# Minibinder design review: Bacillota exodeoxyribonuclease 7 small subunit

The target is the small subunit of exodeoxyribonuclease 7 from Bacillota.

Target sequence: MTDATTKQKRTFEETLSRLEEVLAKLERTDCPLEEALELFGEGMELVKDSRIKLADVENKIAILLKESGQIAPFEAEEDR

Starting minibinder: SPMSPEERLRRLARRMARVVEEIIEERPGRAGRIARRLLERVRDPDADIDEIIELVEELAEEVRREAA

Structure prediction before any mutation:
Amino acid sequence: MTDATTKQKRTFEETLSRLEEVLAKLERTDCPLEEALELFGEGMELVKDSRIKLADVENKIAILLKESGQIAPFEAEEDR
Amino acid sequence: SPMSPEERLRRLARRMARVVEEIIEERPGRAGRIARRLLERVRDPDADIDEIIELVEELAEEVRREAA
């Protein structure tokens, strides 16, 4: 009954990786306009999803810092 | 320190917008009006992403119509 944290981290990194793939296709060149629009739309969905995930993490960290006064972001990132 | 996840995402989004700006050149007619509005929204950091996605869908549909 656990591991929302693990799945959430994998999903965020997967989302960024997908966004980088979208960018690579867009940047390669003679990308046709119709394909570019499809890729851009997909990229904007990924940006939206990533922003939501980042805001959720930032909110949790801010709450922890207020209530604990001691937990720093680097600890949360390095050693979960 | 290394780039924060937020800054990394912002840079990726900015790169994407730049490429699309190069690909979506100004066009006459209805497709041009949609494209101009899309580019204005892409450049606005406070723009509603759902609006951007809707404009992309509208432009794609218009481009298909013109190609048919």

All structures and binding effects described here are computed, not measured.

## Round 1: P5V+R8I

P5V+R8I makes predicted binding stronger. In binder helix 1, V5 keeps the proline's contact with target F12 and adds S50 and L54. Binder R8 forms a salt bridge with target E20, whereas I8 lies against target L19. The binder also shifts, and its E6 no longer sits near the like-charged target E58. Added nonpolar contact and less repulsion may outweigh the lost bridge, though neither mutation can be credited alone. The variant becomes the current lead.

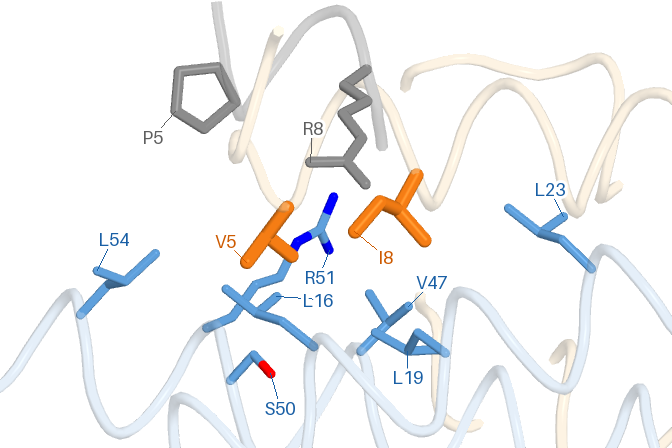
P5V+R8I near target L19, S50 and L54, with the old binder laid onto the new pose, old side chains in gray, new ones in orange and target residues in blue. Only one of the repeated predictions is pictured each time, with dashes for its possible hydrogen bonds; some don't hold up in repeat predictions, and the text doesn't count them.

## Round 2: L9V+I49V

With L9V+I49V, the modelled association seems to deteriorate. Binder L9, in helix 1, touches target M44 and V47, but valine retains only V47. In helix 3, binder I49 rests on target R51, while V49 merely grazes M44, K48 and R51. Both side chains stay hydrophobic, so shorter reach is the likely cost. The current lead stays.

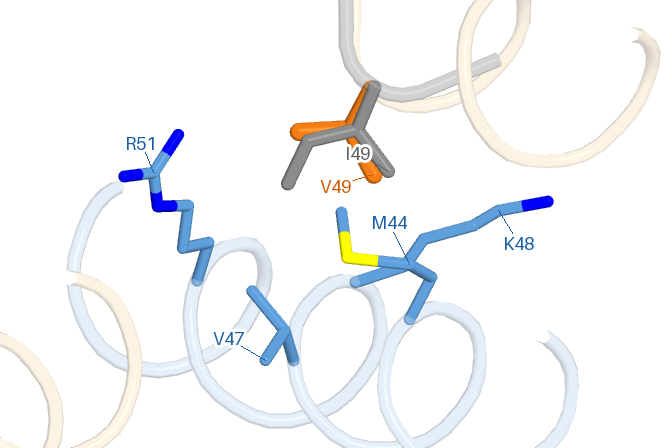
I49V beside target M44, V47, K48 and R51.

## Round 3: R11A+L12K

Built from the current lead, R11A+L12K is predicted to be a far weaker binder. In the lead's helix 1, R11 touches target L23, and L12 fits against target L23, G43 and M44. The variant has no reliable placement, so its contacts are unknown. Burying a lysine charge in that nonpolar patch is a plausible penalty, though trimming R11 may contribute. Both mutations are dropped.

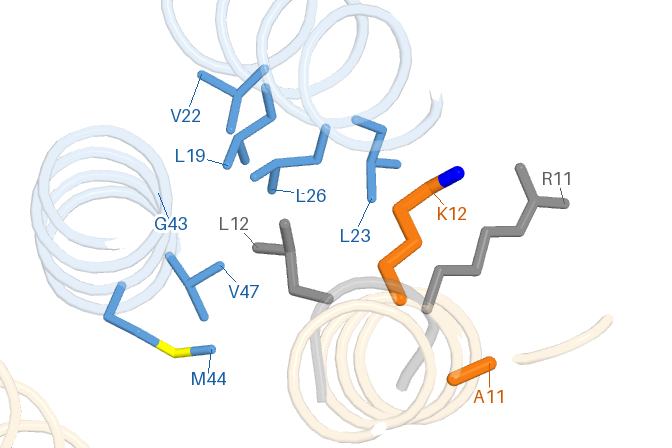
R11A+L12K laid onto the earlier design's pose, near target L23, G43 and M44.

## Round 4: I8D+I49D

Modelled with the target, I8D+I49D is seemingly a much weaker binder. The lead's I8 contacts target L19 and its I49 contacts target R51, but the variant cannot be positioned with confidence. Aspartate is short and costly to remove from water, so it probably substitutes poorly for isoleucine, even with target K48 and R51 near binder position 49. The lead is unchanged.

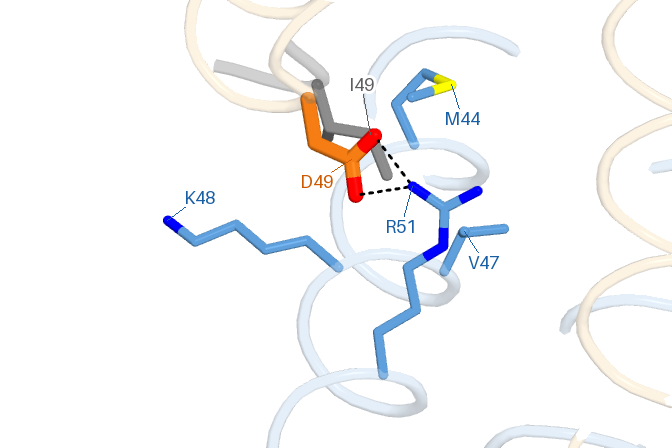
I49D with target M44, V47, K48 and R51.

## Round 5: R15A+M16I

R15A+M16I weakens predicted binding. In helix 1, binder R15 lies against target E27 and F40 and forms a salt bridge with E27; alanine touches target L26 instead. Binder I16 keeps methionine's contact with target F40. New contacts, from binder M3 to target E20 and binder V19 to target A36, apparently do not make up for the missing arginine, although M16I may share the blame. Neither mutation is kept.

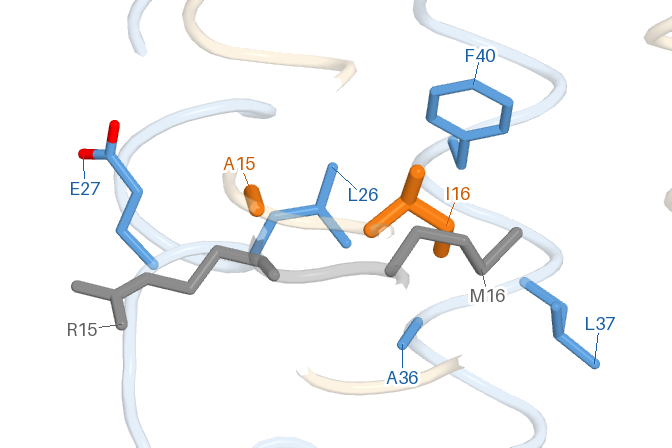
R15A+M16I near target L26, E27 and F40.

## Round 6: L59F+R64M

With L59F+R64M, the computed association seems to deteriorate sharply. In the lead's helix 3, L59 meets target L37 and R64 meets target E34. No trustworthy pose emerges for the variant, so contacts cannot explain the loss. Phenylalanine might crowd target L37, and methionine removes a positive charge beside an acidic stretch. The current lead stands.

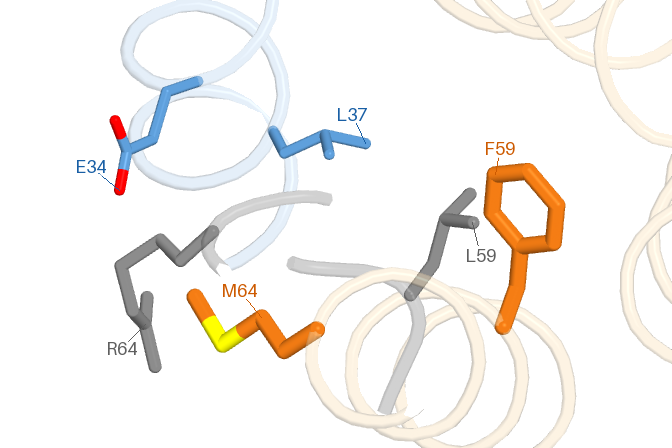
L59F+R64M beside target E34 and L37.

## Round 7: R15A+I49V

The R15A+I49V variant of the current lead is expected to bind far more weakly. Binder A15 again trades target E27 and F40 for L26, and binder position 49 moves from target R51 to L54. The pose shifts, separating binder L9 from target M44 and V47, and binder L12 from target G43. Shortening side chains on two helices may loosen the anchors that keep the binder in register. The pair is discarded.

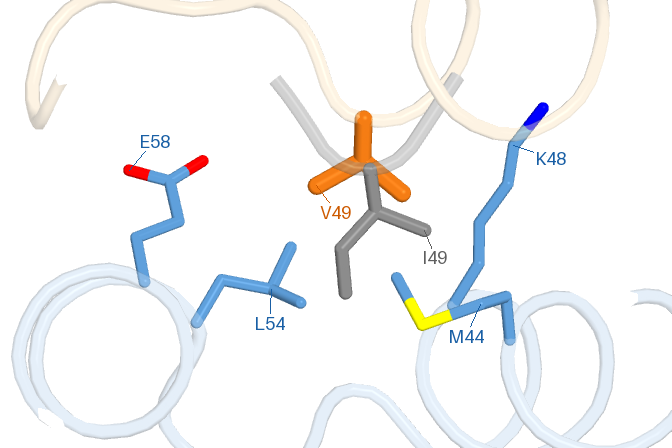
I49V near target M44, K48 and L54, with the old binder laid onto the new pose.

## Round 8: R27V+V56Y

In the modelled complex, R27V+V56Y appears to be a far weaker binder. The lead's R27, in a loop, only brushes target L33, and its V56, in helix 3, lightly touches target L37, F40 and G41. The variant's placement is too uncertain to assign contacts. Tyrosine may be too large here, since light contact need not mean spare room. Neither mutation carries forward.

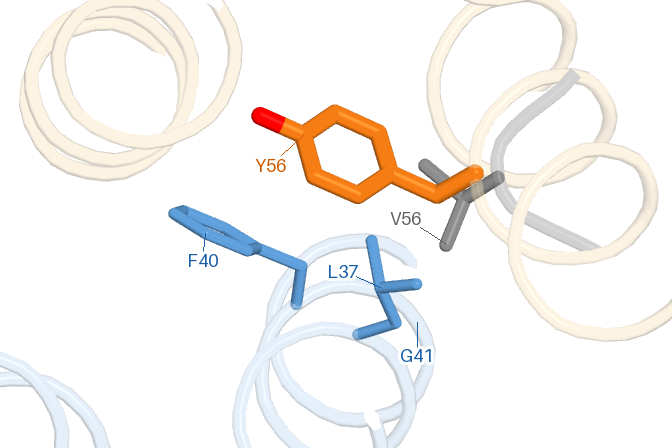
V56Y laid onto the earlier design's pose, beside target L37, F40 and G41.

## Round 9: R10N+A13M

R10N+A13M strengthens predicted binding. Both sites are in binder helix 1. Position 10 has no consistent target contact before or after. Binder A13 has none either, but M13 reaches target M44. A long, flexible nonpolar side chain plausibly fills space that alanine leaves empty, although an indirect effect of R10N cannot be excluded. Both mutations enter the current lead.

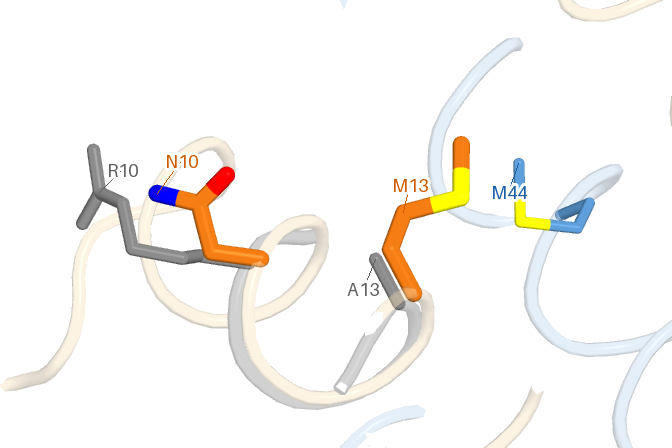
R10N+A13M with target M44.

## Round 10: V5P+L12V

With V5P+L12V, the predicted association seems to worsen greatly. Restoring proline moves binder position 5 from target S50 to F12 and L16. At binder position 12, valine keeps target L23, loses G43 and picks up L26 and F40. The contacts alone do not account for so large a loss. Leucine may fit better over the small target G43, and valine is generally less favorable in a helix. The lead keeps V5 and L12.

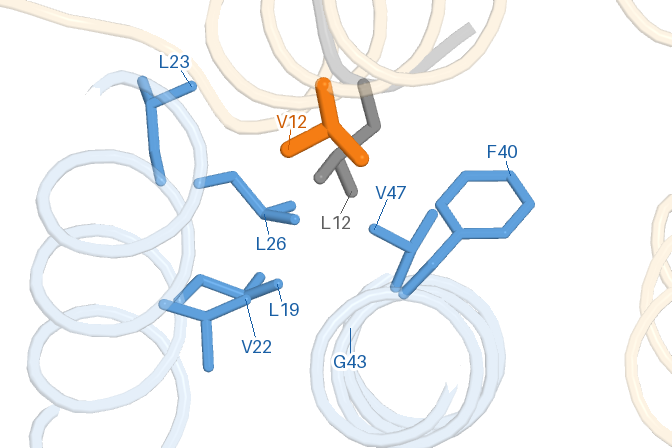
L12V among target L23, L26, F40 and G43.

## Round 11: I52M+R64L

Made from the current lead, I52M+R64L is the weaker binder in the prediction. In helix 3, binder I52 sits against target M44, which M52 only skims. Binder R64 touches target E34 and forms a salt bridge with E38, whereas L64 finds no lasting partner. Looser packing and the lost charge pair could each contribute. The variant is set aside.

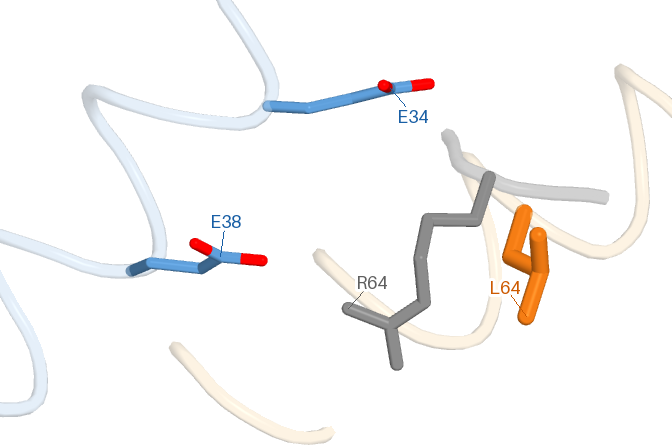
R64L near target E34 and E38.

## Round 12: I49K+I53Q

Modelled against the target, I49K+I53Q looks like a much weaker binder. In helix 3, binder I49 contacts target M44, K48 and R51, and lysine retains only M44. Binder I53 lies on target M44 and E45, while Q53 instead hydrogen-bonds to the backbone of target G41. That bond probably cannot repay the lost nonpolar packing, and lysine brings positive charge toward target K48 and R51. Both isoleucines stay.

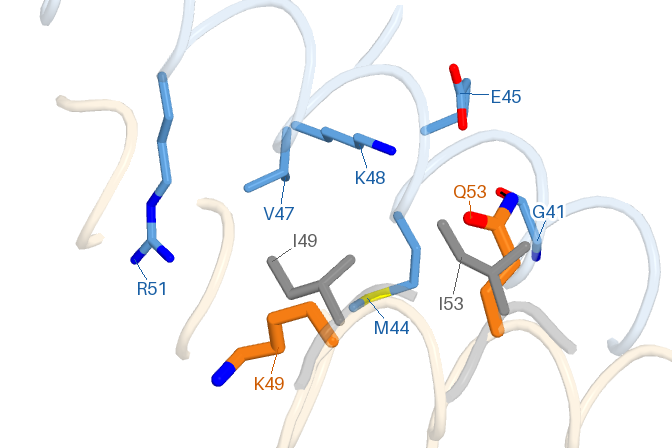
I49K+I53Q with target G41, M44, E45, K48 and R51.

## Round 13: I23L+E25K

I23L+E25K makes computed binding stronger. In binder helix 1, L23 touches target L33 just as I23 does, and position 25 has no persistent target contact with either charge. The local contacts therefore do not explain the gain. Elsewhere, binder V5 gains target V47, binder M13 gains target F40, and binder R15 hydrogen-bonds to the backbone of target R28. Binder R15 and V19 lose target F40, and binder M16 loses target M44. This repacking may be the benefit. The variant becomes the current lead.

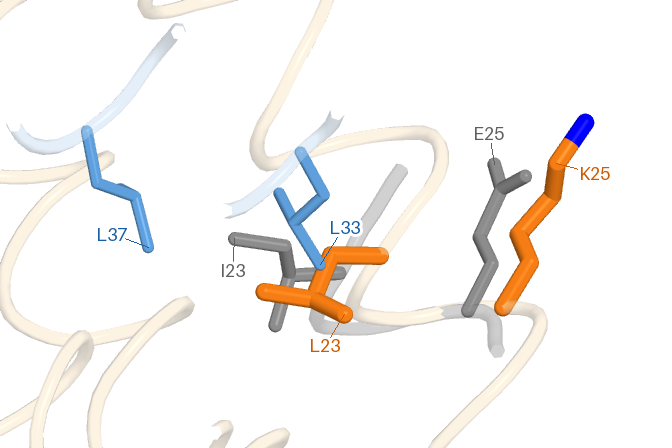
I23L+E25K near target L33 and L37.

## Round 14: I8V+V56L

With I8V+V56L, the modelled association seems to weaken. Binder V8 still meets target L19 and L23, while L56 keeps target F40 but loses L37. In helix 1, binder L12 and M13 give up target F40 as binder R15 and V19 regain it. Valine may cover the target leucines less fully, or the larger L56 may disturb packing around target F40. The lead is retained.

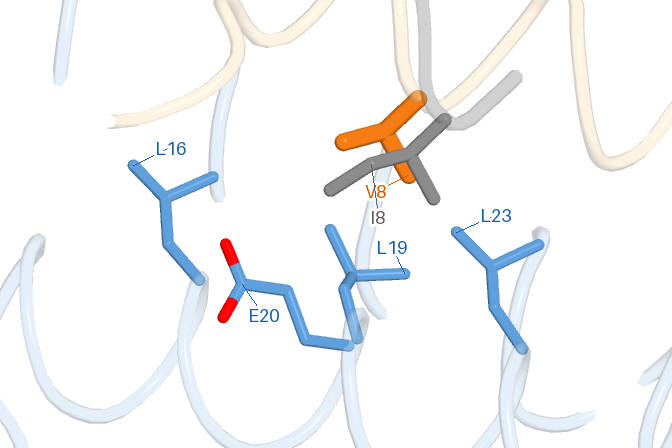
I8V beside target L16, L19, E20 and L23.

## Round 15: R15M+I49V

Derived from the current lead, R15M+I49V is predicted to be the weaker binder. Binder M15 keeps target L26 and E27 and adds F40, but cannot make arginine's hydrogen bonds to the backbone of target L26 and R28. Binder V49 holds target M44 and loses V47 and K48. This suggests that polar bonding at position 15, reach at position 49, or both matter. Neither mutation is adopted.

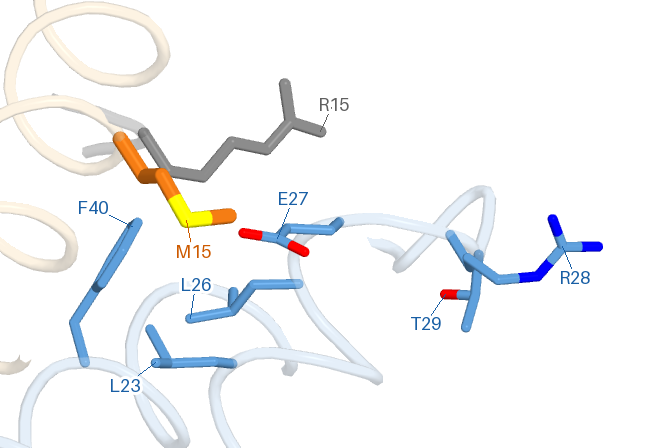
R15M near target L26, E27, R28 and F40.

## Round 16: M3N+I49Y

Modelled in the complex, M3N+I49Y is seemingly a far weaker binder. Binder M3, in the N-terminal loop, touches target L23, while N3 has no stable contact. Binder Y49 keeps target M44 and K48 and hydrogen-bonds to R51, but loses V47. Binder V5 also leaves target V47, and binder M13 leaves target F40. As in round 12, a new hydrogen bond apparently fails to offset lost hydrophobic contact. The lead stays as it is.

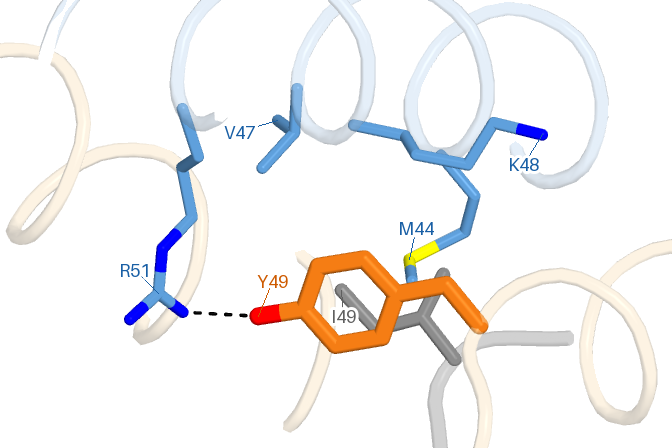
I49Y among target M44, V47, K48 and R51.

## Final design: P5V+R8I+R10N+A13M+I23L+E25K

The best design is the lead from round 13, which also carries the mutations of rounds 1 and 9. It is predicted to bind far better than the start, and its interface is modelled with confidence.

Final sequence: SPMSVEEILNRLMRRMARVVEELIKERPGRAGRIARRLLERVRDPDADIDEIIELVEELAEEVRREAA

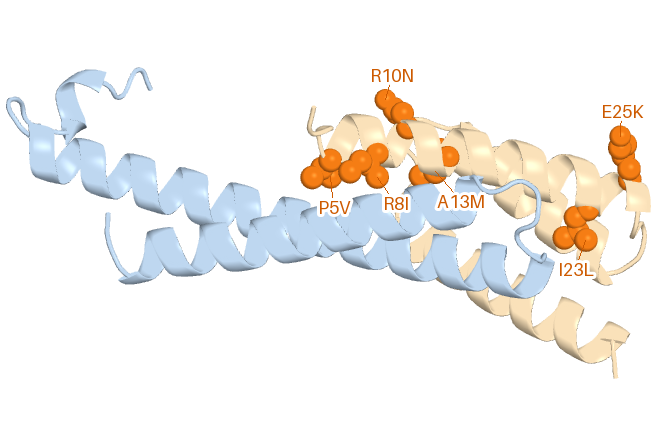
The final complex, with the target in pale blue, the binder in pale orange and side chains that differ from the start as orange spheres.

## What this target wants from a binder

The predictions favor a broad hydrophobic face, formed by binder helices 1 and 3, over target L19, L23, L33, L37, F40, M44 and V47. Because mutations come in pairs throughout, preferences at single positions are inferences.

On binder helix 1, they favor V5, I8, L9, L12 and M13, nonpolar side chains that together span the target's two helices. Position 15 favors arginine, which can pair with target E27 or bond to the nearby backbone. Binder N10, L23 and K25 accompany predicted gains without a clear role.

On binder helix 3, isoleucines at 49, 52 and 53 surround target M44. Every variant that replaces I49, whether with a smaller, charged or aromatic residue, is predicted to bind more weakly. Binder V56 and L59 appear well sized for target L37, and R64 is worth retaining near target E34 and E38, though it makes no steady contact in the final model.

The predictions disfavor putting charge on the hydrophobic face, shortening its side chains, adding aromatic bulk at binder positions 49, 56 or 59, and trading nonpolar packing for a hydrogen bond.